# Nanobody swaps against a Thiotrichales glyoxalase

Target glyoxalase: MLETLKKPGRFCWNGLVTHDVDGAKQFYSELFGWQMEDTVCGEMSLTILSVDGDEIGDIMKMPEDVGETPSMWGGYVTVEDVDLSAARAVKMGGAICVPAQDIPDCGRFCVIKDPQGAMLSLFSHSK

Starting nanobody: EVQLVESGGGLVQAGGSLRLSCVASGIELYGITVAWYRQPPGNERDWVATIFYGFRFAADSVKGRFTVSRDNAKNTLYLQMNSLEPEDTATYYCWDAFNDIWGQGTLVTVSS

The site combines a largely hydrophobic set of target strands, including V17, M60, M72, C97, V98, V111 and M119, with a loop from M62 to P70. K113 adds a positive charge. All structures and outcomes here are computed, not measured. Numbering is sequential along each chain rather than by an antibody scheme. Each design is compared with the reference, the best design so far.

## Design 1: F52Y

F52Y in CDR2 is predicted to improve binding and becomes the reference. Tyrosine keeps phenylalanine's contacts with target V98 and V111, and binder F98 now reaches target M119. The added hydroxyl has no evident partner, so the contacts explain the gain only partly.

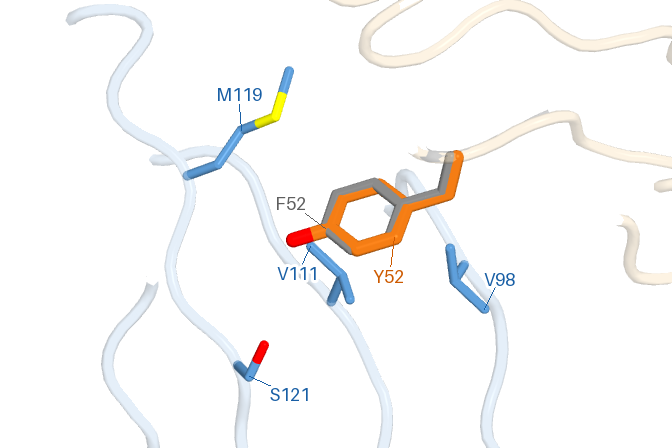
F52Y by target V98, V111 and M119, with the old side chain gray, the new one orange and target residues blue. These views use one predicted model apiece and draw its polar contacts as dashes; the description keeps to bonds found in a majority of the models.

## Design 2: T33V, G54V, F57W

Together, T33V, G54V and F57W give a large predicted loss. No reliable pose emerges. In the reference, binder T33 touches target C97, G54 skims the target loop, and F57 rests against target V98, Q101 and F109. Extra bulk at 54 or 57 may not fit.

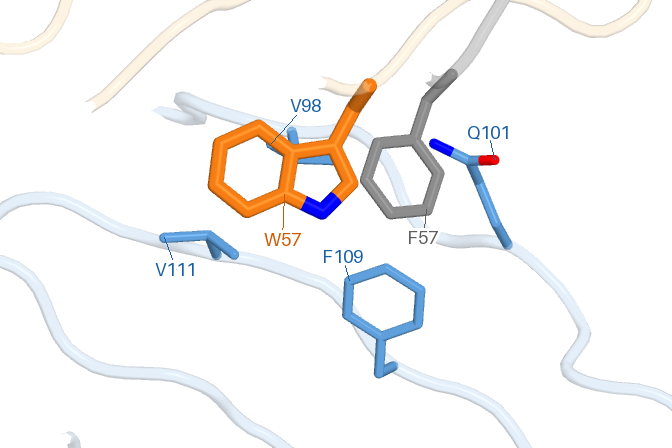
F57W with target V98, Q101, F109 and V111.

## Design 3: Y52F, A97E

Predicted affinity is lower with Y52F and A97E. In CDR3, E97 forms a salt bridge to target K113, where alanine made a backbone hydrogen bond. F52 touches more target residues, but binder T50 loses its hydrogen bond to the target C97 backbone. Undoing the earlier tyrosine swap may contribute.

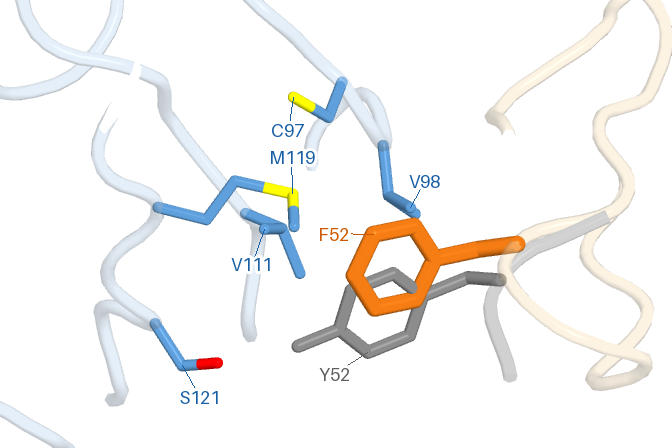
Y52F with target C97, V98, V111 and M119.

## Design 4: Y30L, G54S

Y30L with G54S is expected to reduce affinity. CDR1 residue 30 loses its backbone hydrogen bond to target T69, and S54 finds no lasting partner. Binder Y53 also leaves target T69 and M72, suggesting a shift along the target loop.

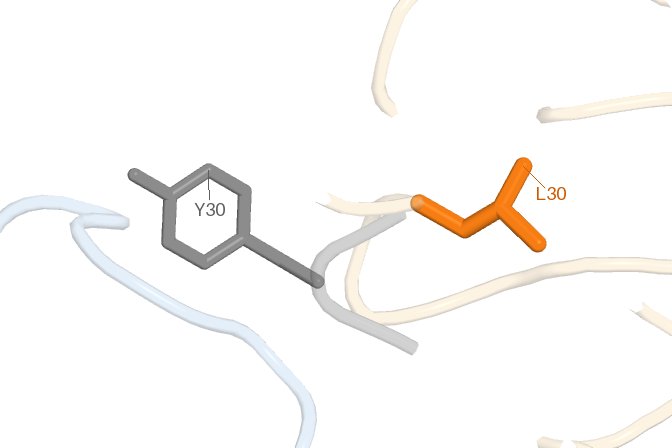
Y30L, with the old binder overlaid on the new pose and no target residue close enough to draw.

## Design 5: G54H, A97L

The pair G54H and A97L is computed to be strongly unfavorable. The model cannot place this binder with confidence. Binder G54 lay near target P63, D65 and V66, while the A97 backbone bonded to target K113. Either larger side chain could crowd its surroundings.

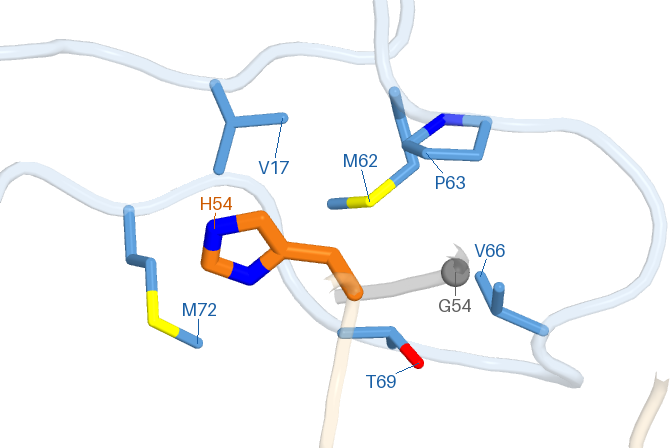
G54H with target M62, P63, V66 and T69.

## Design 6: Y53S, F55R, R56N

Y53S, F55R and R56N are predicted to impair binding severely. The pose becomes uncertain. These CDR2 swaps remove the Y53 ring from target V17, T69 and M72, the F55 ring from target V17, M60 and P63, and the R56 charge that paired with target D65. Any of these could matter.

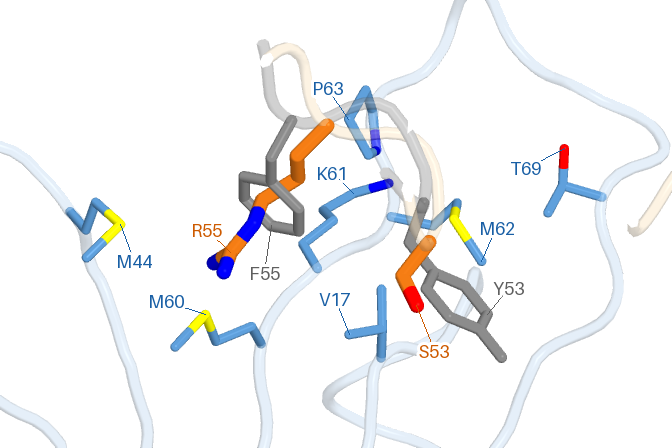
F55R and Y53S with target V17, M60, P63 and T69.

## Design 7: T33S, A58Y, D100E

T33S, A58Y and D100E bring a predicted gain, and all three enter the reference. Binder S33 keeps contact with target C97 and hydrogen-bonds to its backbone, while binder T50 loses that bond. The longer E100 retains the salt bridge to target K113 and also leans on target A95. Residue 58 has no steady target contact before or after. No single swap can be credited.

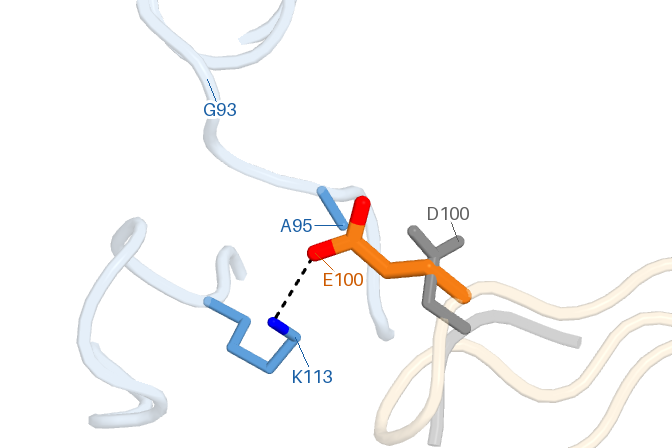
D100E with target A95 and K113, the old binder overlaid on the new pose.

## Design 8: G31S, S33N, G54L

Predicted affinity is far lower with G31S, S33N and G54L. No dependable pose is found. Binder G31 had bonded through its backbone to target T69, and S33 to the target C97 backbone. All three swaps enlarge small residues near the target, so crowding is plausible.

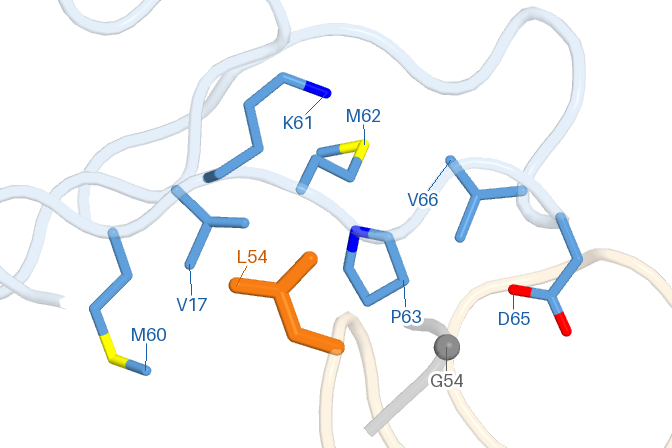
G54L with target M62, P63, D65 and V66, the variant overlaid on the earlier pose.

## Design 9: Y52F, G54S

Combining Y52F and G54S is computed to be unfavorable. F52 keeps the tyrosine's contacts, and S54 now touches target P63 and hydrogen-bonds to target D65. However, binder Y30 leaves target V66 and G67, and binder N72 loses its bond to the D65 backbone. The new bond may come at its neighbors' expense.

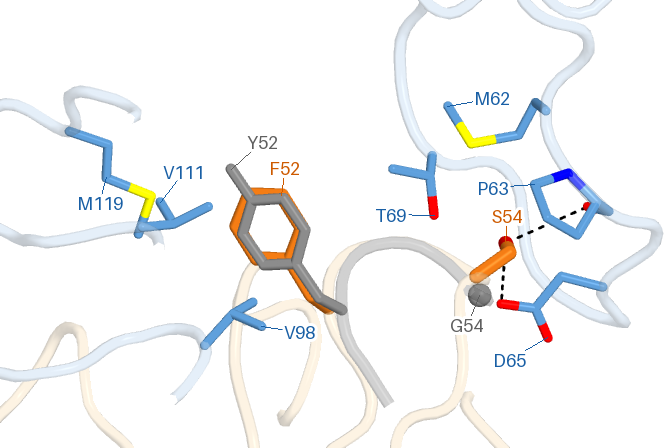
Y52F and G54S with target P63, D65, V98 and V111.

## Design 10: G54D

G54D alone causes a large predicted loss. The binder has no convincing placement. Glycine only grazed target P63, D65 and V66, and aspartate could repel D65. Since uncharged replacements also appear only in designs that fare worse, limited room or a need for glycine's backbone flexibility is the broader inference.

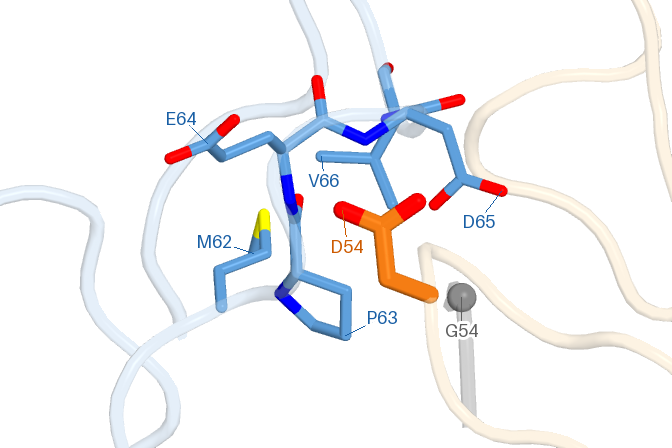
G54D with target P63, E64, D65 and V66, the variant overlaid on the earlier pose.

## Design 11: Y53I

Y53I leaves predicted affinity about the same, and the reference stands. Tyrosine lay against target T69 and M72, whereas isoleucine meets target V17. An aromatic ring appears dispensable here.

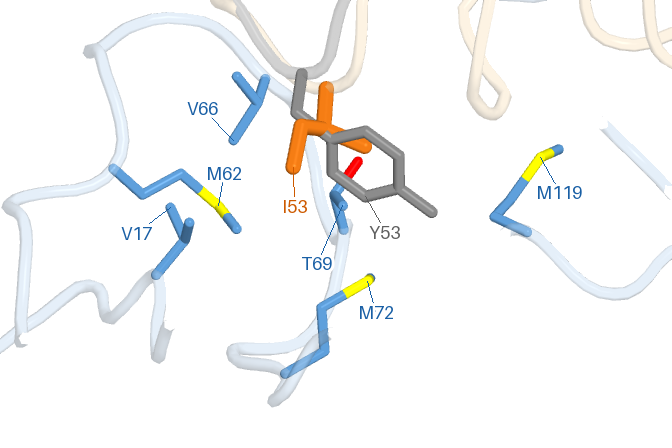
Y53I with target V17, T69 and M72.

## Design 12: Y53L, E100D

Y53L with E100D is expected to enhance affinity, and both are carried forward. Like isoleucine, L53 trades target T69 and M72 for V17. D100 gives up target A95 but keeps the K113 salt bridge. Binder I32 now reaches target M72, R70 bonds to the target V66 backbone, and S33 exchanges its target C97 bond for contact with M119. The gain may reflect this resettling.

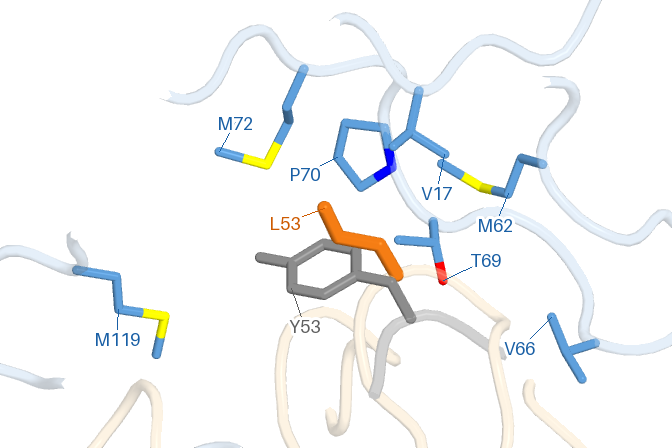
Y53L with target V17, T69, M72 and M119.

## Design 13: G31S, T50P, D100Y

G31S, T50P and D100Y are predicted to impair binding sharply. S31 loses glycine's faint contact with target T69. P50 touches target P99, where threonine brushed C97 and V98, and may distort the binder's backbone. Y100 lies against target A95 and K113 but cannot form the salt bridge.

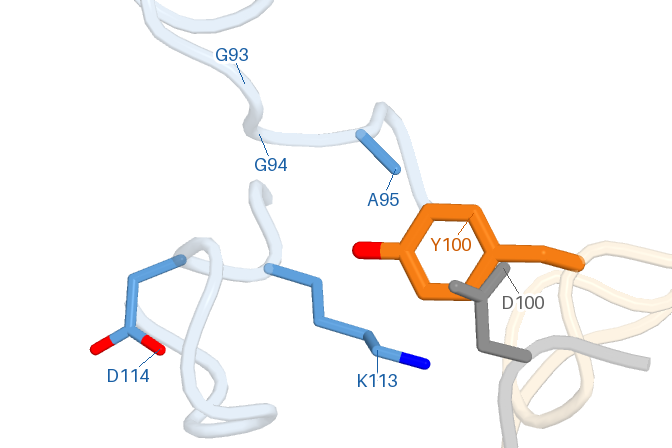
D100Y with target A95, K113 and D114.

## Design 14: F55L

Predicted affinity is lower for F55L. Phenylalanine spans target V17, M60 and P63, while leucine reaches only P63. The smaller side chain probably leaves this hydrophobic patch underfilled.

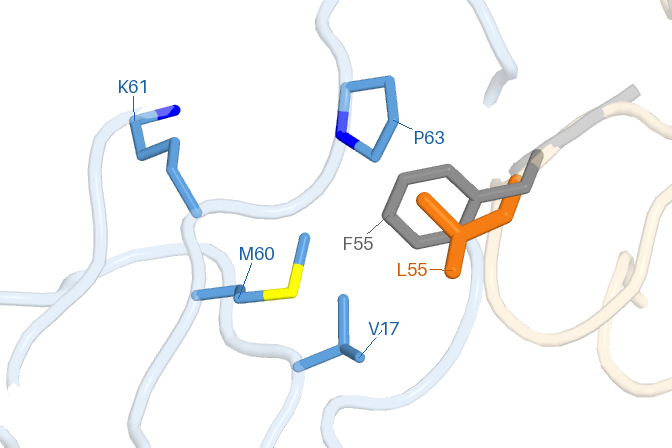
F55L with target V17, M60 and P63.

## Design 15: S33D, T50I

S33D plus T50I yields a large predicted loss. D33 keeps only a trace of serine's contact with target M119, and I50 remains marginal at target C97 and V98. Binder I32 loses target M72 and M119. A carboxylate may be poorly suited to this nonpolar surface, though its effect is not isolated.

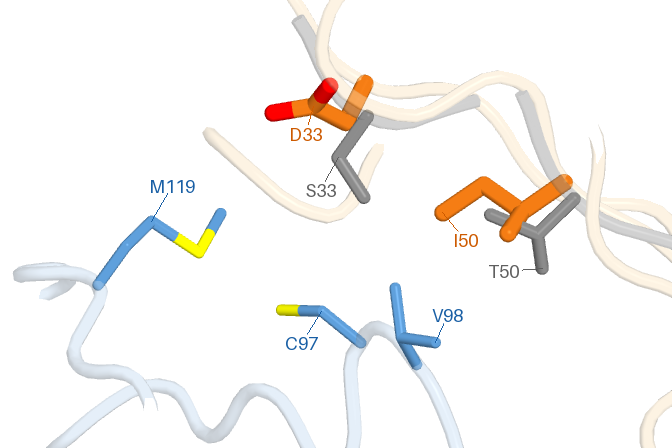
T50I and S33D with target C97, V98 and M119.

## Design 16: G31D, F55W

G31D and F55W are expected to reduce affinity greatly. D31 goes from glycine's light touch on target T69 to contacts with V66 and T69, including a backbone hydrogen bond. W55 keeps phenylalanine's partners, while binder R70 loses its nonpolar contact with target V66. The contacts do not explain so large a drop.

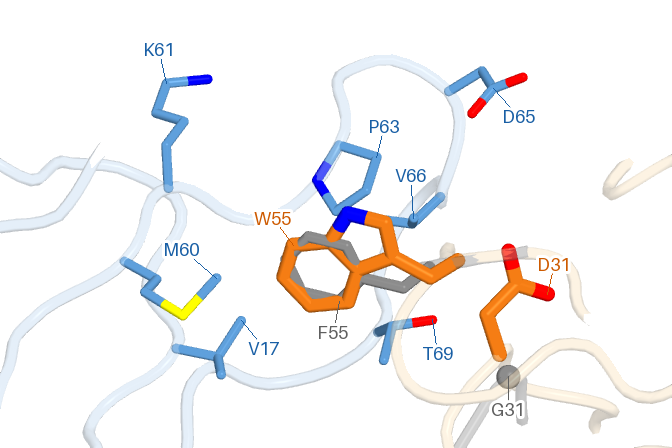
F55W and G31D with target V17, M60, P63, V66 and T69.

## The best design and what the target wants

Design 12 is best overall, with a confidently modelled interface and much higher predicted affinity than the start. It carries T33S, F52Y, Y53L and A58Y.

Final nanobody: EVQLVESGGGLVQAGGSLRLSCVASGIELYGISVAWYRQPPGNERDWVATIYLGFRFYADSVKGRFTVSRDNAKNTLYLQMNSLEPEDTATYYCWDAFNDIWGQGTLVTVSS

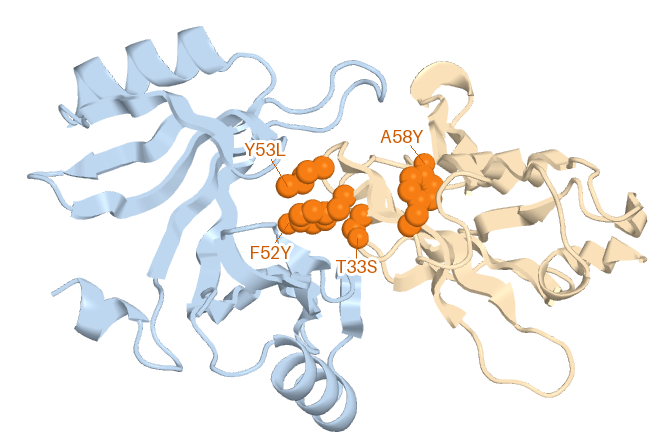
The final complex, with the target pale blue, the binder pale orange and side chains that differ from the start as orange spheres.

The predictions favor a hydrophobic CDR2: tyrosine at 52 against target V98 and V111, leucine or a similar nonpolar residue at 53 by target V17, and phenylalanine at 55 across target V17, M60 and P63. Binder F57 covers target V98, Q101 and F109, while binder I32 and F98 meet target M119.

Polar contacts complete the modelled interface. An acid at binder 100, either aspartate or glutamate, pairs with target K113. Binder R56 pairs with target D65, and R70 hydrogen-bonds to the target loop.

The predictions argue against replacing G54 or shrinking F55 to leucine. They also favor keeping G31, T50, A97 and a small, uncharged residue at 33, though that evidence comes only from combined swaps.